# Antibody changes against a DUF7344 domain-containing protein

The target is a DUF7344 domain-containing protein from unclassified Halobacteriales.

Target sequence: MTEGPAGLPEDVIEDLVADEGCRAVLSHLAAREDPATVDDLARALAAREAGVPEDAVADEAVTTHREALFQRHLPKLTPTGVVEYDSLLCTVALDTDDERLRSRLQPFLVGTPAIRPRP

Starting antibody Fv, numbered sequentially along each chain: VH: EVQLVESGGGLVQPGRSLRLSCAASGFTFSTYSMHWARQVPGKGLEWVSGISGRRSTAEYADSVKGRFAMSRDNAKNSLYLEMNSLRTEDTALYYCAKSAPQTVAPLGTGLDVWGQGTTVTVSS VL: DIQMTQSPSSLSASVGDRVTITCRASQSILDFLSWYQQKPGKAPKLLINSANDLQSGVPPWFSGSGSGTDFTLTISSLQPEDFATYYCQQLYNPPTTFGQGTKVEIK

Predicted structure:
């Protein structure tokens, strides 16, 4: 798989956006300026799935989504270079400025307008 | 050849400060997270602190938080640990270590290259 | 913090013996476990990532297994160069933590 800072292959973009888990991760990260901890990300995903506020999410659901991040979503995302996982801090950050990816994520950005980086 | 060489250890009194350095070579320093770990002679390993290459965010073990400050200078391929308010329990051999980059390694990869360590002795 | 408990703390073995070392986590860490070897006066050497992924240059008589809370390092036929102290490390939840070590000595 080949990738560049601003030029992901189109089939990679399509594959990531089609995957519900990866799309949810990317949408959450795209709405932020800073890295998310894995725990914060897991809680946000659990809240999206349950349709509740983050402070109402059951601890079991957070644990389930944390495991899904480590077992499925991050292993698919990190090799593409679209995210960076920091094992020391247990954080994930969006690591791409690709506008096609951001455009495809726009309908899934709940409650927050997309912030586009300037060249 | 990847190499990490620590320096700056020594004998200091409790309450004093010391600065450790780690000189790195043989790899692209700025792309890797870097770590300090320590070991009391004859005892086990303890992670002390780490700093990511991207964004250069540092984290610390609870036992040193607020007293130690970690930094890196990517232009000089150098890692630093400022140790303040030293206590006798900080006495150890201090290692510099690196991990693999996240984009090419399995998640949760360990510390693949270690220096030989520098000794810090905190004693009256 | 996740505590990592190794068993045994030490063992005596002969060249050619099969040696097993266990590591138990205080909570599930999936397979986010690394194993290290440390010889006297030397820095630790990474042997295994992700519970069972042997690092390049590590002899094939080393293997790792387990997931969740219980993990095993196996040396299928102990060689003279394998007398050392072995450590596990979890990388699932910060701060990363090490087991207390297992010393493998000559019988």
């Amino acid at each position: 798989m080949t990738e560049g800072p601003a030029g992901l292959p189109e089939d990679v973009i399509e594959d990531l956006v089609a995957d519900e888990g990866c799309r949810a991760v990317l949408s959450h990260l795209a709405a932020r300026e800073d890295p998310a901890t894995v725990d914060d990300l897991a809680r946000a995903l659990a809240a999206r799935e349950a349709g509740v506020p983050e402070d109402a999410v059951a601890d079991e659901a957070v644990t389930t989504h944390r495991e899904a991040l480590f077992q499925r979503h991050l292993p698919k995302l990190t090799p593409t270079g679209v995210v960076e996982y920091d094992s020391l801090l247990c954080t994930v950050a969006l690591d791409t400025d690709d506008e096609r990816l951001r455009s495809r994520l726009q309908p899934f950005l709940v409650g927050t307008p997309a912030i586009r980086p300037r060249p | 050849e990847v190499q990490l060489v620590e320096s700056g250890g020594g004998l200091v009194q409790p309450g004093r400060s010391l600065r450790l350095s780690c000189a790195a070579s043989g790899f692209t320093f700025s792309t890797y997270s870097m770590h300090w770990a320590r070991q009391v002679p004859g005892k086990g390993l303890e992670w002390v602190s780490g700093i990511s290459g991207r964004r250069s965010t540092a984290e610390y073990a609870d036992s040193v938080k607020g007293r130690f400050a970690m930094s890196r200078d990517n232009a000089k391929n150098s890692l630093y640990l400022e140790m303040n308010s030293l206590r006798t329990e900080d006495t150890a051999l201090y290692y510099c270590a690196k991990s693999a980059p996240q984009t090419v390694a399995p998640l949760g990869t360990g510390l693949d290259v270690w220096g030989q360590g520098t000794t810090v002795t905190v004693s009256s | 913090d996740i505590q990592m408990t190794q068993s045994p703390s030490s063992l005596s073995a002969s060249v050619g013996d099969r040696v097993t070392i266990t590591c138990r986590a205080s909570q599930s860490i999936l397979d986010f476990l690394s194993w290290y070897q440390q010889k006297p006066g030397k820095a630790p050497k990474l042997l295994i990532n992700s519970a069972n992924d042997l690092q390049s240059g590590v002899p094939p008589w080393f293997s790792g297994s387990g997931s969740g809370t219980d993990f095993t390092l196996t040396i299928s036929s102990l060689q003279p160069e394998d007398f050392a102290t072995y450590y596990c490390q979890q990388l699932y939840n910060p701060p990363t933590t090490f087991g207390q070590g297992t010393k493998v000595e000559i019988k």

All structures and binding outcomes here come from computation rather than measurement.

## Heavy-chain Gly50Tyr, Arg54Lys and Leu107Phe; light-chain Leu30Phe

These changes are expected to hurt badly, so the starting design remains the baseline. In the baseline, heavy-chain Leu107 rests on target Phe70, Leu74, Pro75 and Tyr85, and light-chain Leu30 lies against target Glu67 and Gln71. The added rings may crowd the interface, but the new design cannot be placed reliably.

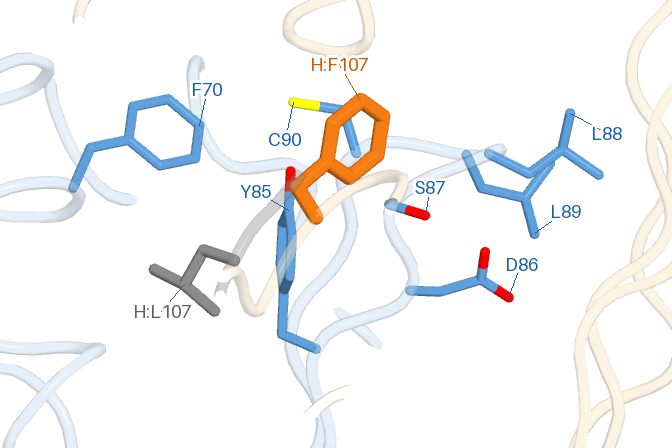
Heavy-chain Leu107Phe, overlaid on the baseline pose near target Phe70 and Tyr85, with the old side chain gray, the new one orange and target residues blue. The close-ups each come from a single predicted structure, whose polar contacts are dashed; the text counts only contacts that most of the models share.

## Heavy-chain Gly50Ile and Thr57Ser

Predicted affinity is far lower. Neither original CDR-H2 residue touches the target consistently, and the design has no dependable pose. Both substitutions tried at Gly50 add bulk, so space there may be tight.

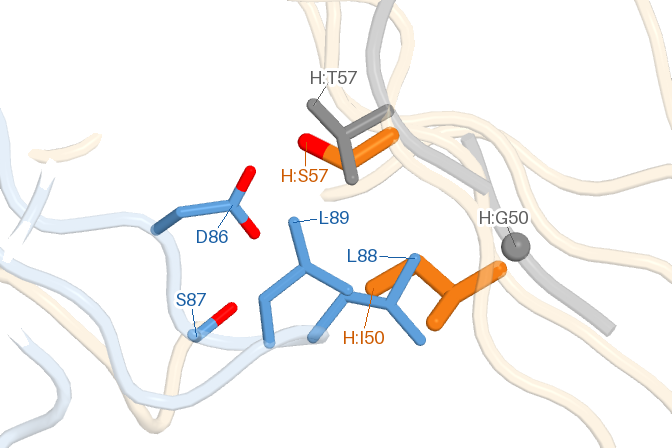
Heavy-chain Gly50Ile and Thr57Ser, overlaid on the baseline pose near target Leu88 and Leu89.

## Heavy-chain Gly108Ala; light-chain Leu30Phe, Phe32Trp and Pro94Val

By the model, this design is much less likely to bind. The baseline sets light-chain Phe32 against target Phe70 and light-chain Pro94 against target Cys90. Larger rings in CDR-L1 may fit poorly beside the target helix, though no trustworthy pose emerges to check this.

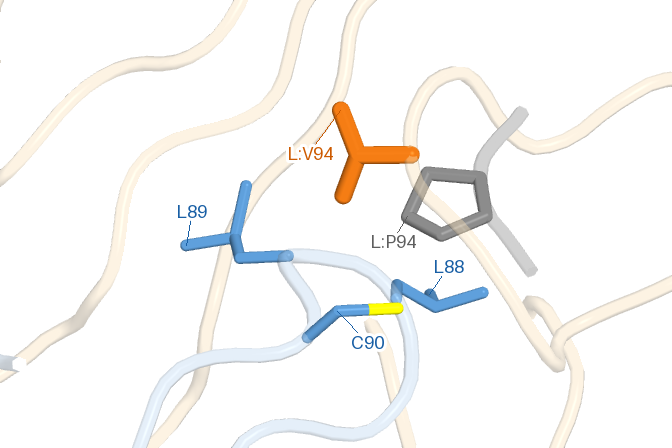
Light-chain Pro94Val with target Leu88, Leu89 and Cys90.

## Heavy-chain Arg54Lys; light-chain Leu91Ala

This pair is expected to hurt. Heavy-chain Arg54 forms salt bridges with target Glu84 and Asp95, while lysine, with its smaller charged group, keeps only Asp95. Light-chain Ala91 settles against target Ser87 and Leu88, where leucine only grazed Tyr85, but that apparently does not compensate.

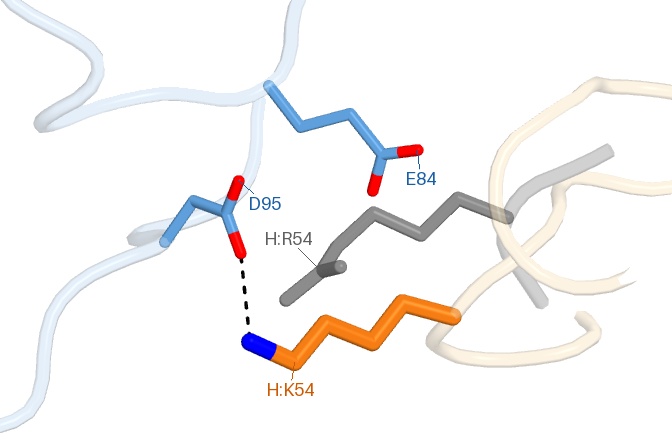
Heavy-chain Arg54Lys with target Glu84 and Asp95.

## Light-chain Leu30Lys and Asn93Glu

Predicted affinity drops sharply. Light-chain Leu30 lies beside target Glu67, and light-chain Asn93 hydrogen-bonds to target Arg66, so both new charges look complementary. Yet the design finds no reliable pose, and the old contacts do not explain why.

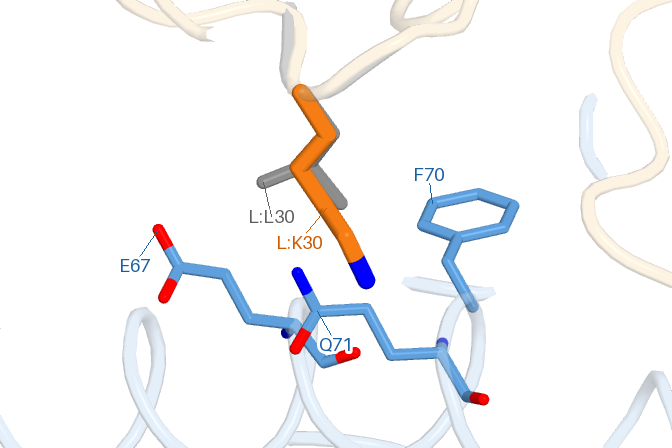
Light-chain Leu30Lys, overlaid on the baseline pose near target Glu67, Phe70 and Gln71.

## Heavy-chain Thr103Leu; light-chain Tyr92Ala

These changes make binding much less likely, by the model. Heavy-chain Thr103 only brushes target Thr78, but light-chain Tyr92 hydrogen-bonds to target Arg66 and lies against both Arg66 and Phe70. Losing that ring is the likelier cause, although the new pose is uncertain.

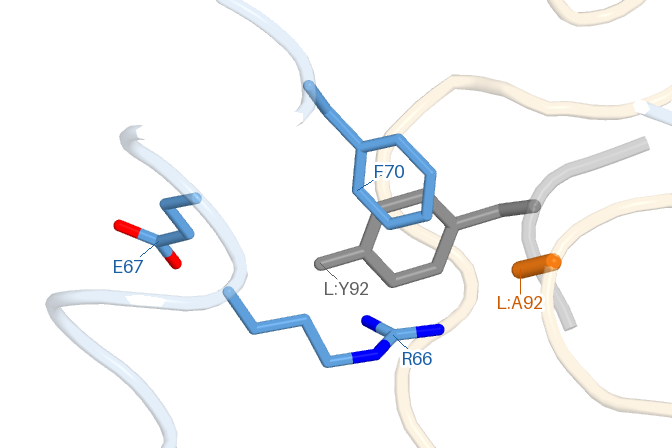
Light-chain Tyr92Ala with target Arg66, Glu67 and Phe70.

## Heavy-chain Ile51Lys; light-chain Tyr92Asp

A large loss of affinity is predicted, with no dependable pose. Aspartate at light-chain 92 could pair with target Arg66, but it cannot cover Phe70 as tyrosine does. Heavy-chain Ile51 has no regular target contact, so a charge there may instead disturb the antibody's own packing.

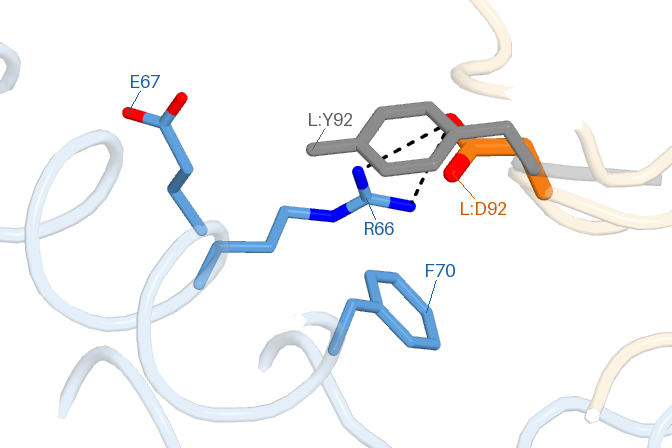
Light-chain Tyr92Asp with target Arg66, Glu67 and Phe70.

## Heavy-chain Thr31Asn, Thr57Tyr, Ser99Met and Gly108Asp

These changes are expected to help, and all four enter the baseline. Two heavy-chain positions join the interface: Tyr57 lies across target Pro35, Leu89 and Thr91, and Met99 reaches target Asp86 and Leu88. Covering these leucines plausibly drives the gain, since Asn31 stays clear of the target and Asp108 only skims it.

Heavy-chain Arg55 also gains a salt bridge to target Glu84, contact with Ala93 and a hydrogen bond to the Leu94 backbone. Heavy-chain Glu59 leaves target Leu89.

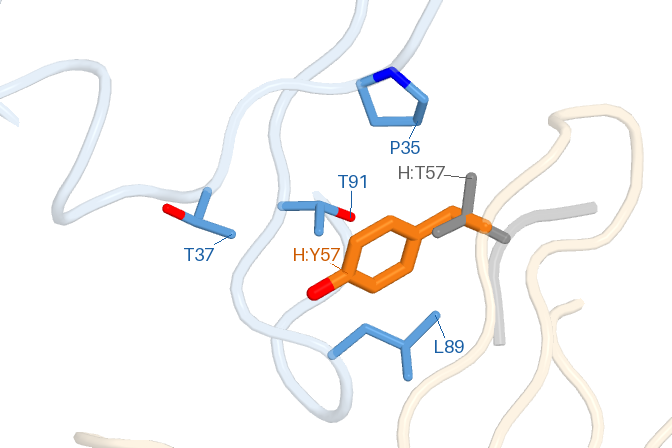
Heavy-chain Thr57Tyr with target Pro35, Leu89 and Thr91, the old binder overlaid on the new pose.

## Heavy-chain Ser33Asp; light-chain Asn93Asp

Predicted affinity is much lower. Light-chain Asp93 turns a hydrogen bond with target Arg66 into a salt bridge. However, heavy-chain Ser33 hydrogen-bonds to target Asp86, and aspartate puts like charges together there. Repulsion may explain why the pose shifts and heavy-chain His35 loses target Leu88 and Leu89.

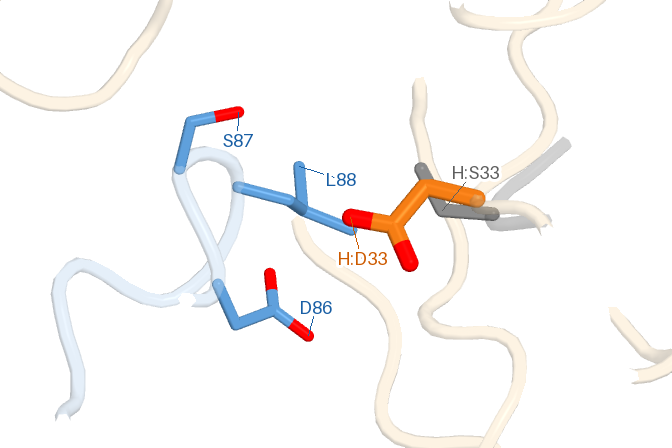
Heavy-chain Ser33Asp with target Asp86, Ser87 and Leu88, the old binder overlaid on the new pose.

## Heavy-chain Arg54Val and Leu107His

The pair is expected to hurt considerably. Heavy-chain Arg54 has no consistent contact in this baseline, nor does valine. The more polar His107 gives up leucine's hold on target Phe70, Leu74 and Pro75, and merely brushes Tyr85 and Ser87. Heavy-chain Pro106 takes over part of this hydrophobic patch, apparently as a poor substitute.

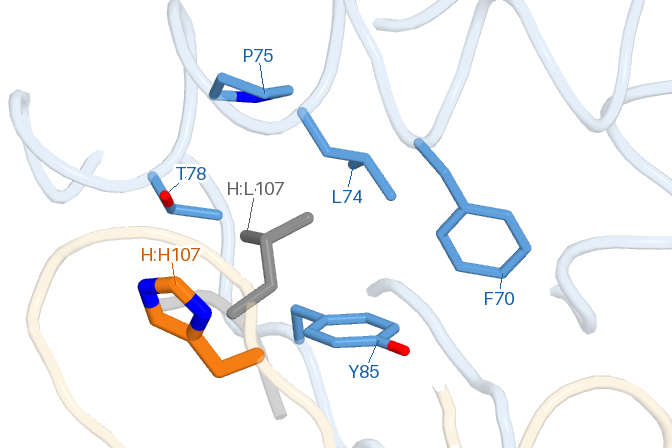
Heavy-chain Leu107His with target Phe70, Leu74, Pro75 and Tyr85.

## Heavy-chain Ser52Pro and Tyr57Thr

This design is far less likely to bind, by the model. Returning heavy-chain 57 to threonine removes its contacts with target Pro35, Leu89 and Thr91, and heavy-chain Arg55 loses target Ala93 and Asp95. That supports a role for the tyrosine, though Pro52 may also distort CDR-H2.

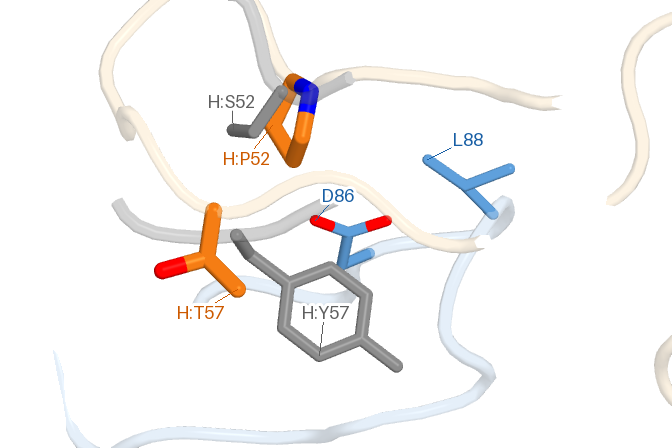
Heavy-chain Tyr57Thr and Ser52Pro with target Asp86 and Leu88, the old binder overlaid on the new pose.

## Light-chain Asn93Asp and Pro94Ser

Predicted affinity is higher, and both changes carry forward. Light-chain Asp93 forms a salt bridge with target Arg66, despite sitting near the acidic target Asp39. Ser94 touches target Cys90 more lightly than proline did, so the charge pair is the more apparent benefit. This also points to heavy-chain Ser33Asp as the problem when it accompanied Asp93.

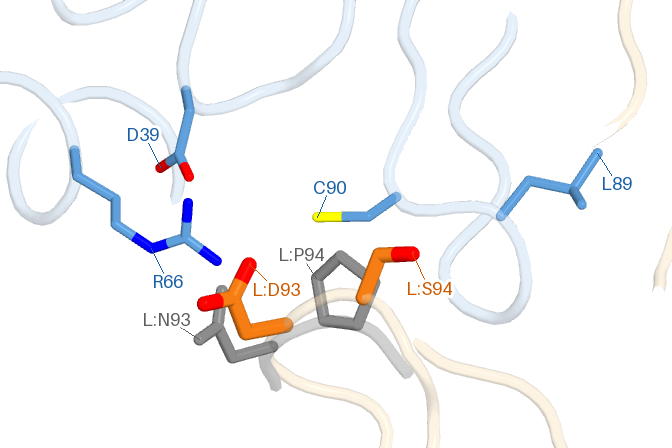
Light-chain Asn93Asp and Pro94Ser with target Asp39, Arg66 and Cys90.

## Heavy-chain Val104Ala and Asp108Gly; light-chain Asp93Asn and Ser94Pro

Together these lower predicted affinity. Light-chain Asn93 trades the salt bridge with target Arg66 for a hydrogen bond, which probably contributes. Light-chain Pro94 regains target Cys90, and heavy-chain Ala104 keeps target Pro79 while adding a backbone hydrogen bond to Thr78, but these seem insufficient.

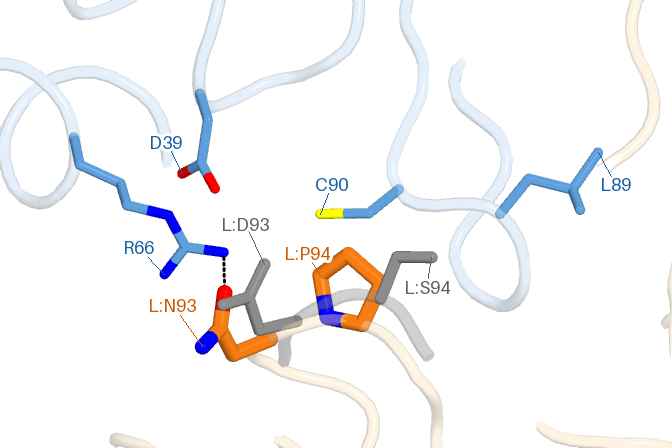
Light-chain Asp93Asn and Ser94Pro with target Asp39, Arg66 and Cys90.

## Heavy-chain Leu111Met; light-chain Phe32Leu

By the model, this design is more likely to bind, and it becomes the baseline. Both positions keep their partners: heavy-chain 111 on target Leu88, light-chain 32 on target Phe70. Flexible methionine and smaller leucine may let their neighbors settle. Heavy-chain Met99 gains contact with target Asp86, and light-chain Leu30 and Leu91 with target Glu67 and Ser87, respectively, although heavy-chain Leu107 loses Phe70.

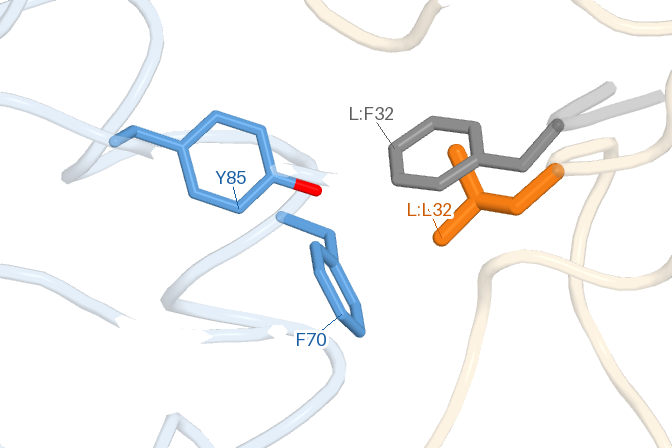
Light-chain Phe32Leu with target Phe70 and Tyr85.

## Heavy-chain Ser33Asp; light-chain Ser28Thr

These changes are expected to hurt severely. Light-chain 28 stays off the target with either residue. Heavy-chain Asp33 loses serine's hydrogen bond to target Asp86 and its contact with Leu89, and faces both Glu84 and Asp86. Charge repulsion is again the likely cause.

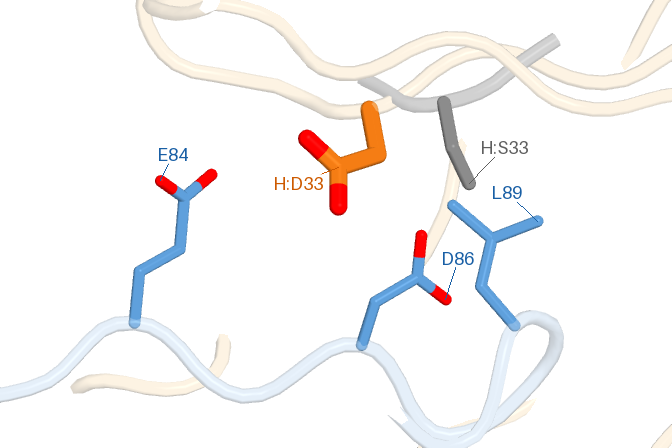
Heavy-chain Ser33Asp with target Glu84, Asp86 and Leu89.

## Heavy-chain Tyr57Leu; light-chain Leu30Glu

Predicted affinity falls steeply. Heavy-chain Leu57 keeps target Pro35 but loses Leu89 and Thr91, suggesting that tyrosine's reach matters. Light-chain Glu30 only skims target Glu67 and Phe70, where leucine fits closely. An acid is probably ill suited to both neighbors.

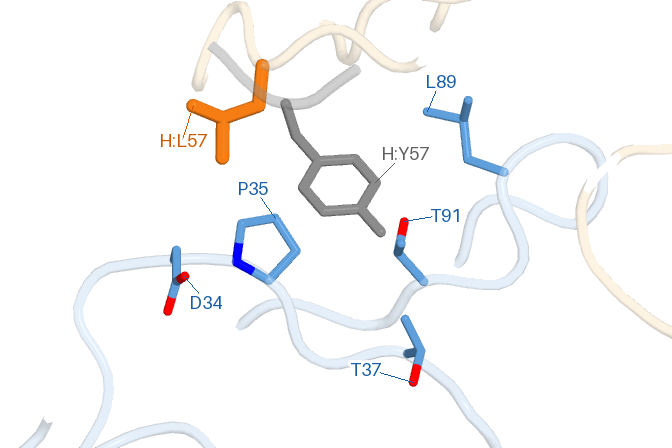
Heavy-chain Tyr57Leu with target Pro35, Leu89 and Thr91.

## The resulting design

The best design combines heavy-chain Thr31Asn, Thr57Tyr, Ser99Met, Gly108Asp and Leu111Met with light-chain Phe32Leu, Asn93Asp and Pro94Ser. Its predicted affinity is far higher than the starting design's, and its interface is modelled with confidence.

Final sequence: VH: EVQLVESGGGLVQPGRSLRLSCAASGFTFSNYSMHWARQVPGKGLEWVSGISGRRSYAEYADSVKGRFAMSRDNAKNSLYLEMNSLRTEDTALYYCAKMAPQTVAPLDTGMDVWGQGTTVTVSS VL: DIQMTQSPSSLSASVGDRVTITCRASQSILDLLSWYQQKPGKAPKLLINSANDLQSGVPPWFSGSGSGTDFTLTISSLQPEDFATYYCQQLYDSPTTFGQGTKVEIK

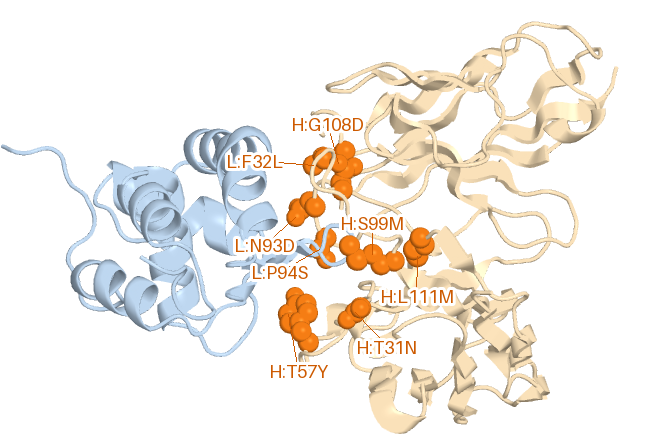
The whole final complex, with the target pale blue, the binder pale orange and side chains that differ from the start as orange spheres.

## What the predictions favor

Every design combines changes, so preferences at single positions are inferences.

The predictions favor close cover of the target's Leu88–Leu89 loop, supplied by heavy-chain His35, Met99 and Met111 and light-chain Leu91. A long aromatic, tyrosine, at heavy-chain 57 links target Leu89 to Pro35 and Thr91, with heavy-chain Arg55 bonding to the target Leu94 backbone nearby. Target Asp86 suits a small, neutral hydrogen-bond donor such as heavy-chain Ser33.

On the helical face, leucines fare well: heavy-chain 107 against target Leu74 and Pro75, and light-chain 30 and 32 against target Phe70. Target Arg66 suits a tyrosine at light-chain 92 and an aspartate at 93.

The predictions argue against an acid at heavy-chain 33, bulk at heavy-chain 50, shorter side chains at heavy-chain 57 or light-chain 92, and charges or added rings in place of light-chain Leu30 or heavy-chain Leu107.